Q: How does a nanobody grip a helical surface where acidic side chains sit right beside hydrophobic ones? Covering hydrocarbon is favorable, but a carboxylate stripped of water needs new partners. The target is a DUF2218 domain-containing protein.

Target sequence: MPTTTLVTSVQLSKAEALEILSDALSASWVSDDPGEVTLALHDGVMLSIEVPKFGEDLPLTLDCHHRDPKVLEQVVNQVVSTLTGTLGWTIHIPL

Starting nanobody: QVQLQESGGGLVQPGGSLRLSCAASGFDISLFGSGWVRQAPGEGREWVSAITGVTGKTYYADSVKGRFTIARDNVKNTLYLLMDSLKSDDTAVYYCARVFRRGPTPDFELLYWGQGTQVTVSS

A model of the two together, with the target as the first chain:
């Protein structure tokens, strides 16, 4: 499945990131199982949040998924625009 | 630590207006949800209004829609409730709160709240 990873400039708990991102991206909380939450973006793109498990000072990473790479690219561009413009985050997409 | 300090309550006649203020510290109201709840004598707490942090979307309970306005000053980290057309049913202690919404419906969870300010609408 096509996936795009966004490395952000911020260090937030998963709960804080879910609240801020669901607000900023107008996304719905979705659970695949109890205790795990992802965000449903528009056009069926899913966003999952990775935070460091253990005391490490690593930035928040976001993984966007969609079966159609053209849809994924369009939605990722909108996500990057929102995070950089509205929240002032710096976003890096690794090759 | 989260602290919330309400002010601006008082005694008002039916049809009157009040503005409540809430000085918030320990969280950024421009990023995180905040709102107002109230509690009338002998009743549970009732949510009144909420505003989301980043987008500033506003939500109102049906009982106050069209009469109350939630507002904020992000520079001062201060939340307001503008209350117009007050009725006796609006008599309650009003609490400023840190709130958030998990799902698509306006079901707000109450995380922290202040000591409250009394609003009394004379009958």

A: The starting binder places Phe32 and Val54 against target Ile20, pairs its Arg98 with target Glu19, and hydrogen-bonds to target Asp23 through CDR2. All structures and outcomes here are computational estimates, and none has been measured. Numbering runs sequentially along each chain, with no antibody scheme. Each variant is built on and compared with the incumbent, the best design so far.

Q: What does V54G do in CDR2?

A: It is predicted to diminish binding sharply. Val54 nestles among target Ile20, Asp23, Ala24 and Leu87. Glycine has no side chain to fill that space and loosens the backbone, which may explain why no reliable bound arrangement emerges.

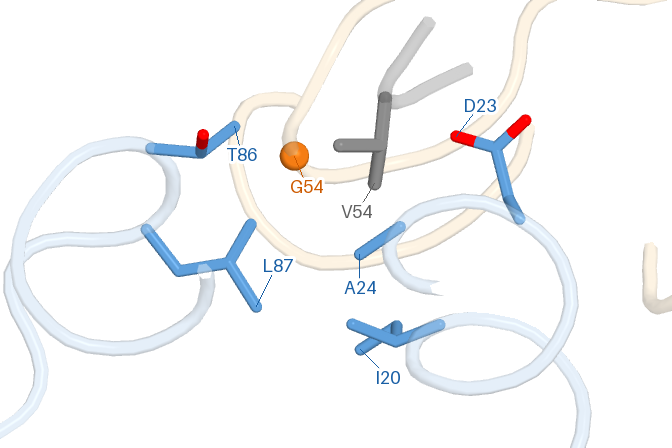
V54G beside target Ile20, Asp23, Ala24 and Leu87, with the old side chain gray, the new residue orange and the target's residues blue. Here and below, any dashes link polar atoms that lie close in one sampled model; some don't hold up in repeat predictions, and the text doesn't count them.

Q: And V99M, in CDR3?

A: This variant is a better predicted binder and becomes the incumbent. Valine and the longer, more flexible methionine both merely graze target Glu19, so the contacts do not explain the gain.

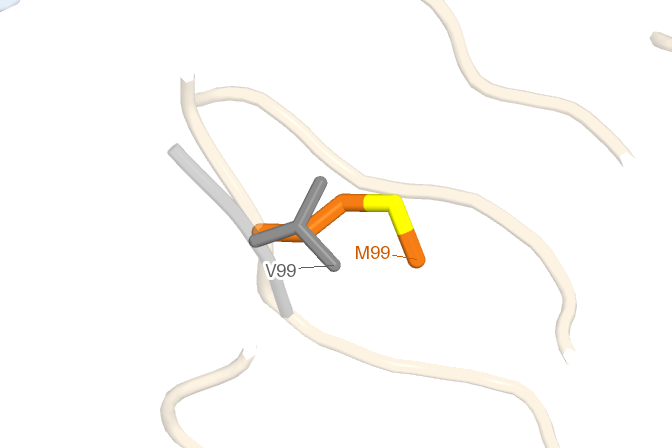
V99M, with no target residue near enough to draw.

Q: How does L31F fare in CDR1?

A: It is predicted to destabilize the complex, so Leu31 stays. Leucine rests against target Ile20, and phenylalanine reaches target Leu87 as well. The rigid ring may fit less comfortably despite touching more.

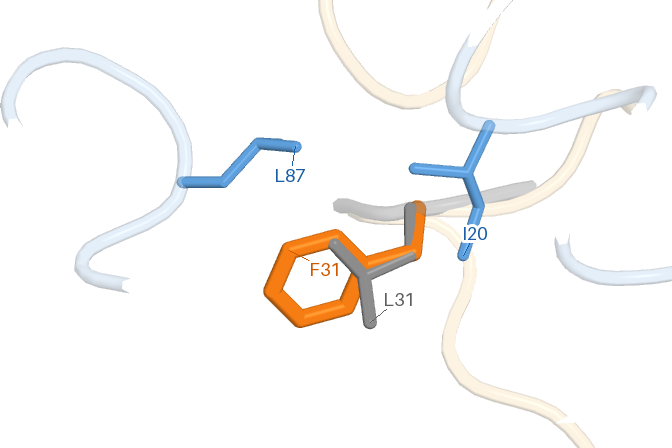
L31F with target Ile20 and Leu87.

Q: What about G53D+V54K in CDR2?

A: The pair makes a much poorer predicted binder, with no dependable placement on the target. Both original residues hydrogen-bond to target Asp23 through their backbones. Aspartate could repel that acid, while lysine puts a charge where valine meets mostly hydrocarbon. Either could be responsible.

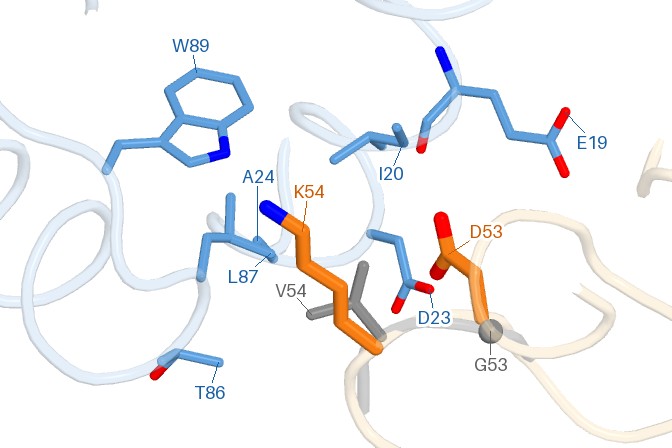
G53D+V54K laid onto the incumbent's pose, near target Glu19, Ile20, Asp23, Ala24 and Leu87.

Q: In the same loop, what comes of T55L+K57H?

A: Binding is predicted to diminish. Leu55 keeps the backbone hydrogen bond and packing with target Asp23, but lacks the hydroxyl through which threonine also bonds to it. His57 gives up lysine's light touch on target Ser26. The missing hydroxyl is a plausible cause, though the edits are not separated.

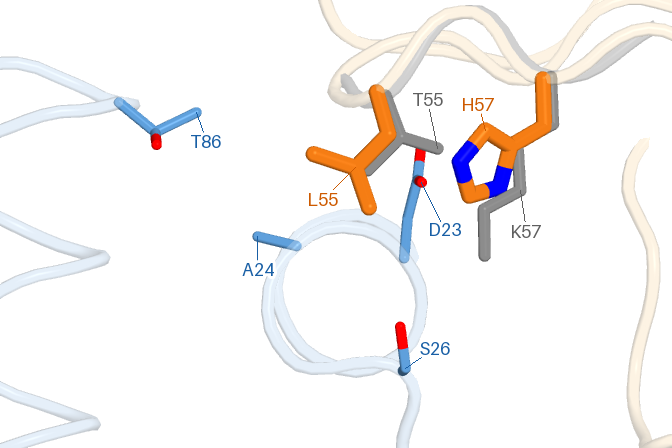
T55L+K57H with target Asp23, Ala24, Ser26 and Thr86.

Q: Suppose G33H in CDR1 joins V54S?

A: G33H+V54S is predicted to destabilize the complex severely, and its bound geometry is uncertain. The backbone of Gly33 hydrogen-bonds to target Glu19, a close approach that a histidine ring might crowd. Serine, small and polar, probably replaces valine poorly against target Ile20 and Leu87.

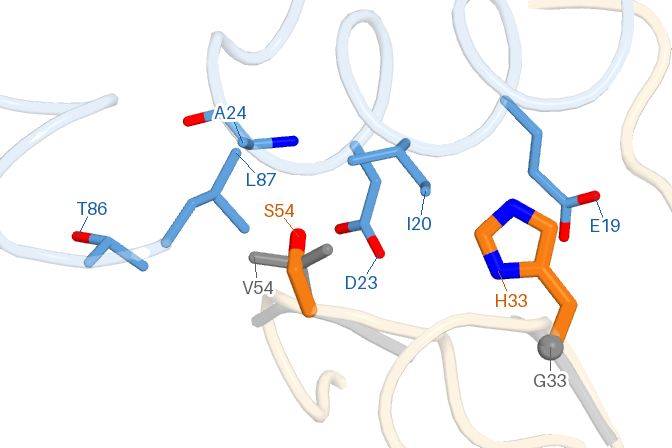
G33H+V54S laid onto the incumbent's pose, near target Glu19, Ile20, Asp23 and Leu87.

Q: What happens with F100L+L110I in CDR3?

A: These edits are predicted to boost binding, and both join Met99 in the incumbent. Phe100 lies against target Glu19, whereas Leu100 also meets target Trp29 on a strand. Binder position 110 has no lasting contact before or after.

Nearby, binder Arg101 gains a salt bridge to target Asp23, binder Arg102 pairs its backbone with that of target Trp29, and binder Pro104 settles against target Ser28. The smaller leucine may let the loop seat more closely, but the credit belongs to the pair.

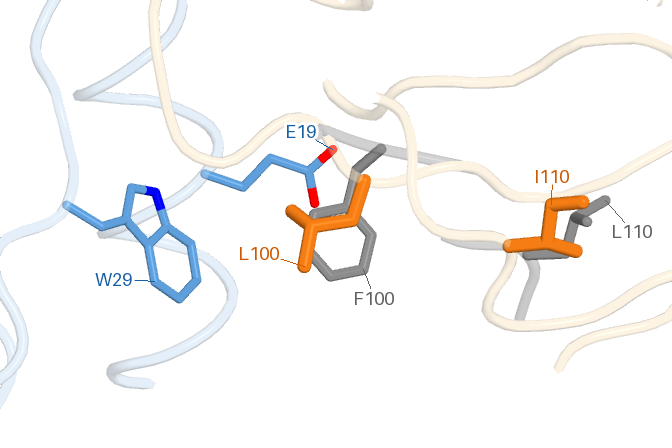
F100L+L110I with target Glu19 and Trp29.

Q: How does G33E+L100W compare?

A: It is a far poorer predicted binder. Glu33 retains the backbone bond to target Glu19, and Trp100 still meets target Glu19 and Trp29. Yet the binder loses its Arg101 salt bridge, its Arg102 backbone bond and the contact of Val54 with target Ile20. Extra bulk, or one acid beside another, may unsettle the surrounding interface.

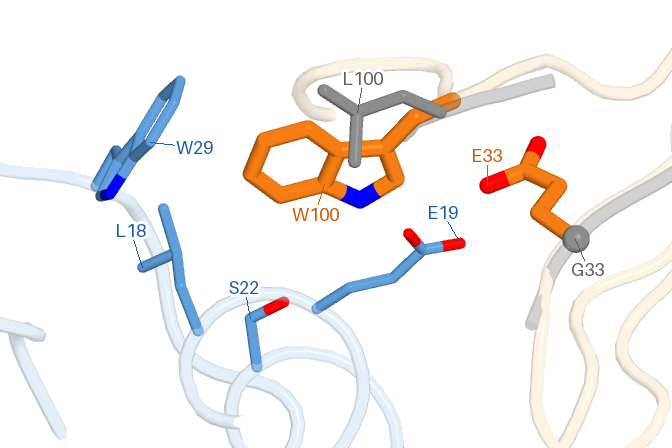
G33E+L100W with target Leu18, Glu19, Ser22 and Trp29.

Q: What is the effect of T52A in CDR2?

A: It is predicted to diminish binding. Threonine and alanine each only brush target Asp23, so direct contacts offer no explanation. Threonine might help shape the loop.

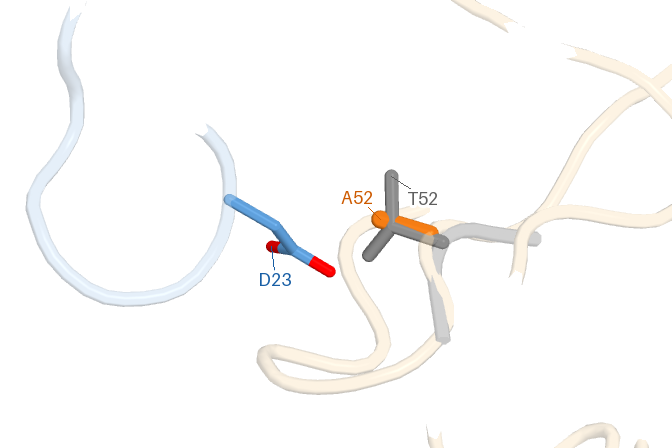
T52A with target Asp23.

Q: And D28P in CDR1?

A: Predicted binding is essentially unchanged, and the incumbent keeps Asp28. Neither residue holds a contact with the target, which fits the tolerance for losing a charge and stiffening the backbone here.

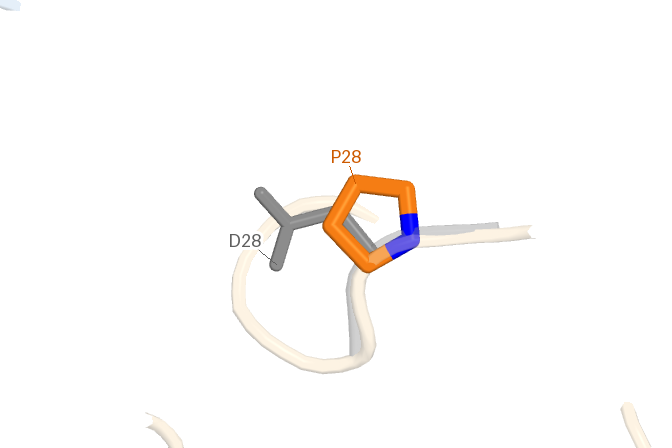
D28P, with no target residue near enough to draw.

Q: Where does V54Y+R101I lead?

A: To a much poorer predicted binder. Tyr54 reaches target Thr86 and hydrogen-bonds to its backbone, but leaves target Ile20, as does binder Leu31. Ile101 trades the salt bridge with target Asp23 for a faint contact with target Glu19. The binder's Arg102 backbone bond and Pro104 packing also disappear. Tyrosine may be too large for valine's niche, though its effect is not isolated.

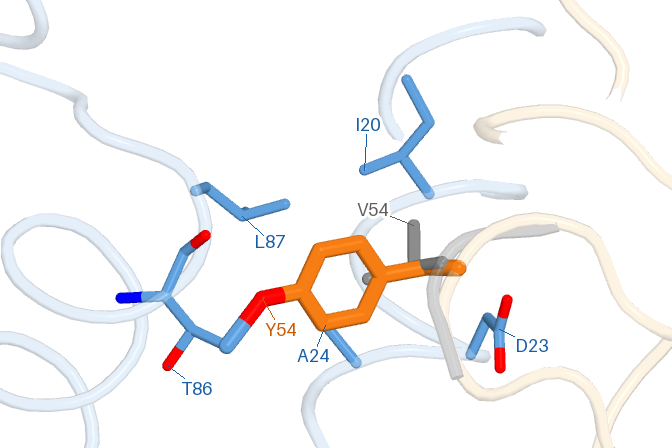
V54Y with target Ile20, Asp23, Ala24, Thr86 and Leu87.

Q: What about T55Y+R102W, spanning CDR2 and CDR3?

A: The combination is predicted to destabilize the complex greatly, leaving no trustworthy docked structure. In the incumbent, Thr55 hydrogen-bonds to target Asp23, while Arg102 lies along target Trp29 and bonds to its backbone. Bulky aromatic rings could obstruct either approach.

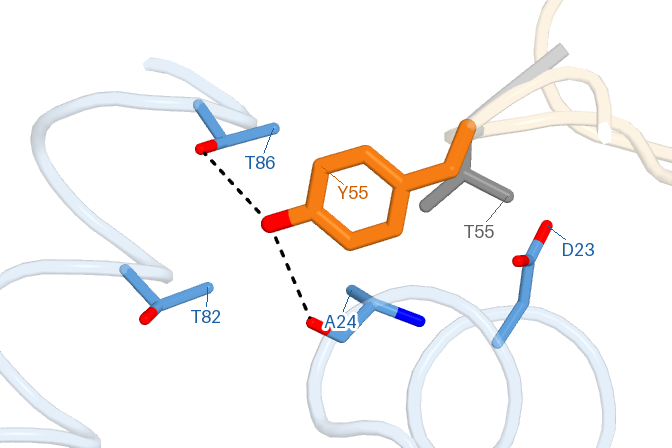
T55Y with target Asp23, Ala24, Thr82 and Thr86.

Q: How does F32K+M99R do, with its added positive charge?

A: It is predicted to diminish binding steeply, and the nanobody cannot be placed with confidence. Binder Phe32 spreads across target Glu16, Glu19 and Ile20, while binder Met99 only skims that Glu19. Charge attraction may not repay the loss of a broad aromatic face, although the new arginine could also contribute.

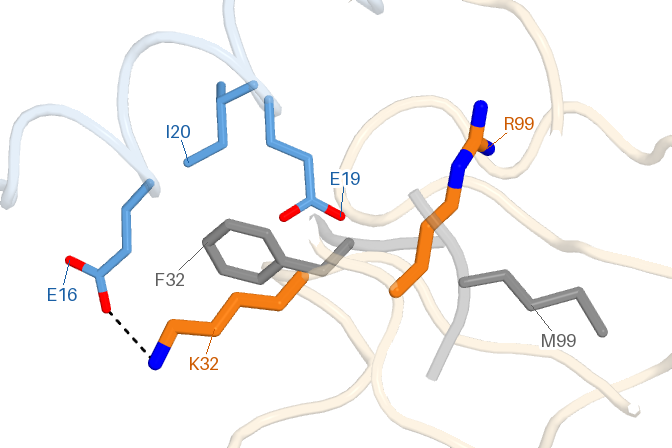
F32K+M99R with target Glu16, Glu19 and Ile20.

Q: And T52S+L100Q?

A: This is a far poorer predicted binder. Ser52 gains a hydrogen bond to target Asp23, but Gln100 only grazes target Ala15 and Glu19, abandoning leucine's contact with target Trp29. The binder shifts, its Val54 leaves target Ile20, and its Arg101 salt bridge and Arg102 backbone bond break. A polar amide may anchor CDR3 less well than leucine does.

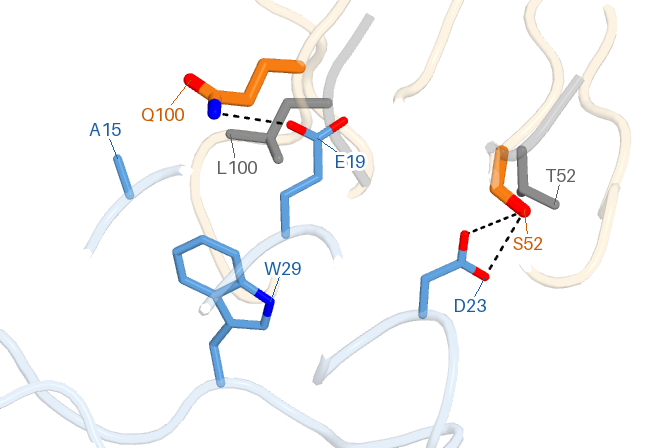
T52S+L100Q with target Ala15, Glu19, Asp23 and Trp29.

Q: What does R101F+T105G do in CDR3?

A: It is predicted to stabilize the complex, and both edits enter the incumbent. Phe101 gives up the salt bridge to target Asp23 and only lightly touches target Glu19, Ser22 and Trp29. Neither threonine nor glycine at binder position 105 makes a persistent contact.

Between them, binder Gly103 gains a backbone hydrogen bond to target Ser22, and binder Pro104 moves from target Ser28 to Ser26. The pair may let the loop adopt a more suitable shape, in which the salt bridge is dispensable.

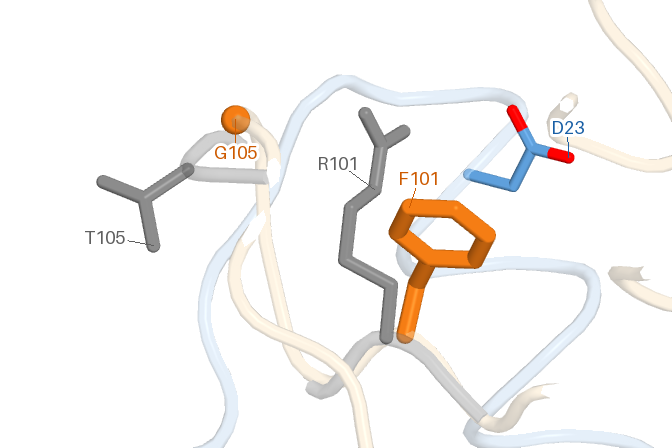
R101F+T105G with target Asp23.

Q: How does F32R+R102V fare?

A: Binding is predicted to diminish greatly. Arg32 forms a salt bridge with target Glu16 and still touches target Ile20, but loses the ring's packing against target Glu19. Val102 stays against target Trp29 without the backbone bond. Binder Leu100 also leaves that tryptophan, and binder Gly103 releases target Ser22. The new charge pair apparently cannot offset these losses.

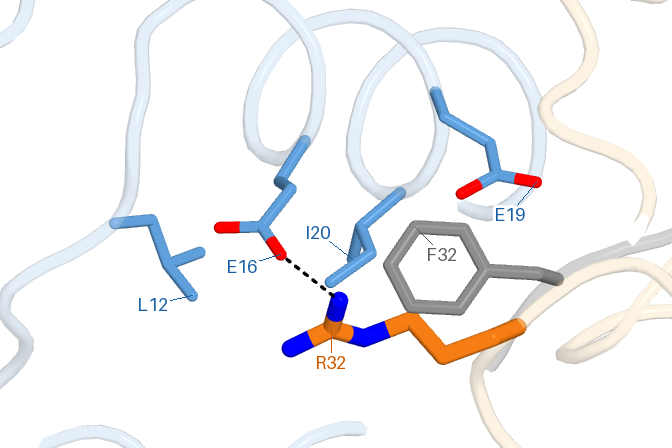
F32R with target Leu12, Glu16, Glu19 and Ile20.

Q: What about S34T in CDR1?

A: It is a comparable predicted binder, so Ser34 remains. Threonine keeps the hydroxyl and adds a methyl group, and neither residue consistently engages the target.

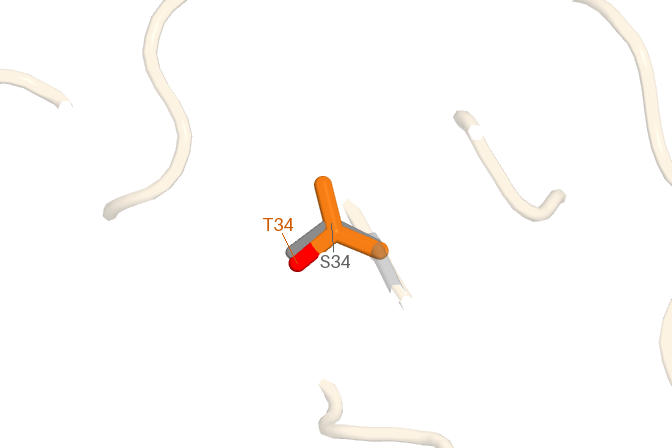
S34T, with no target residue near enough to draw.

Q: What follows from R98E in CDR3?

A: It is predicted to destabilize the complex strongly. Arg98 forms a salt bridge with target Glu19, and glutamate puts a like charge beside that acid. With no accompanying edit, the switch from attraction to repulsion is the likely cause.

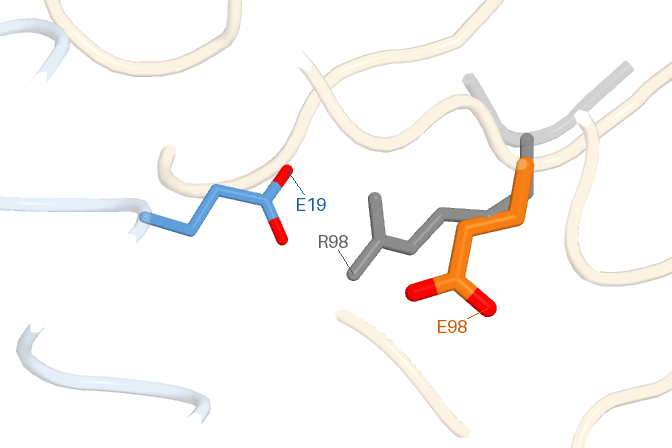
R98E with target Glu19.

Q: And T55P+L100I?

A: The result is a much poorer predicted binder with no well-defined binding mode. Proline lacks both the backbone NH and the hydroxyl that Thr55 offers target Asp23. Isoleucine branches nearer the backbone than leucine and may fit differently against target Glu19 and Trp29. Their separate effects are unknown.

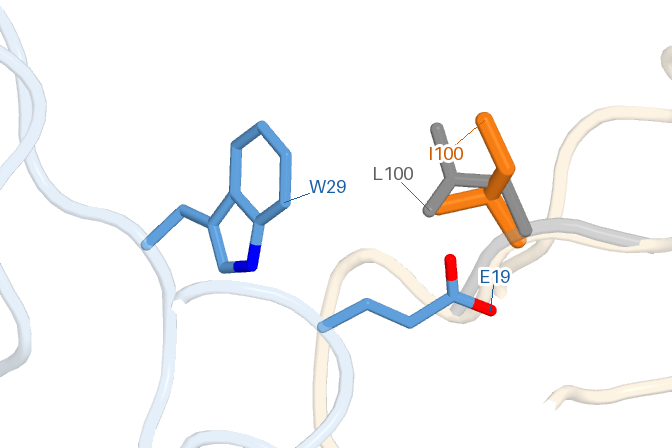
L100I in the variant laid onto the incumbent's pose, with target Glu19 and Trp29.

Q: Which design is best overall?

A: The one carrying V99M+F100L+R101F+T105G+L110I, all in CDR3. It is a far better predicted binder than the starting nanobody, and its interface is modelled with confidence.

Final nanobody: QVQLQESGGGLVQPGGSLRLSCAASGFDISLFGSGWVRQAPGEGREWVSAITGVTGKTYYADSVKGRFTIARDNVKNTLYLLMDSLKSDDTAVYYCARMLFRGPGPDFEILYWGQGTQVTVSS

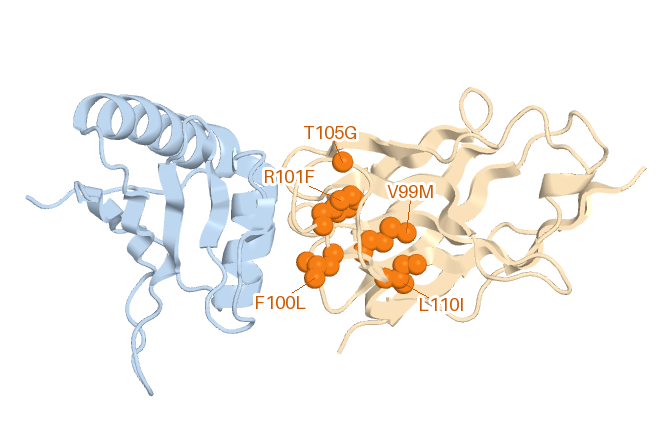
The whole final complex, with the target pale blue, the binder pale orange and the side chains that differ from the start as orange spheres.

Q: So what does this target want from a binder?

A: The predictions favor well-fitted hydrophobic cover for target Ile20, supplied by binder Leu31, aromatic Phe32 and compact Val54. They also favor specific partners for the neighboring acids. Target Glu19 takes the positive charge of binder Arg98 and the backbone of Gly33, while target Asp23 takes the CDR2 backbone from Gly53 to Thr55, plus that threonine's hydroxyl. In the favored CDR3, Leu100 and Arg102 lie against target Trp29, Gly103 bonds to target Ser22, and Pro104 rests on target Ser26. Binder Met99 and Thr52 are preferred for reasons the contacts leave open.

The predictions argue against an acid at binder position 98, glycine at 54 and a ring at 31. Less directly, because the edits come in pairs, they disfavor charge at 32, added side chains at 33 and 53, polar or bulky residues at 54 and 100, and replacing Thr55 or Arg102. They give little reward for a new hydrogen bond or salt bridge when the surrounding packing and backbone bonds are lost.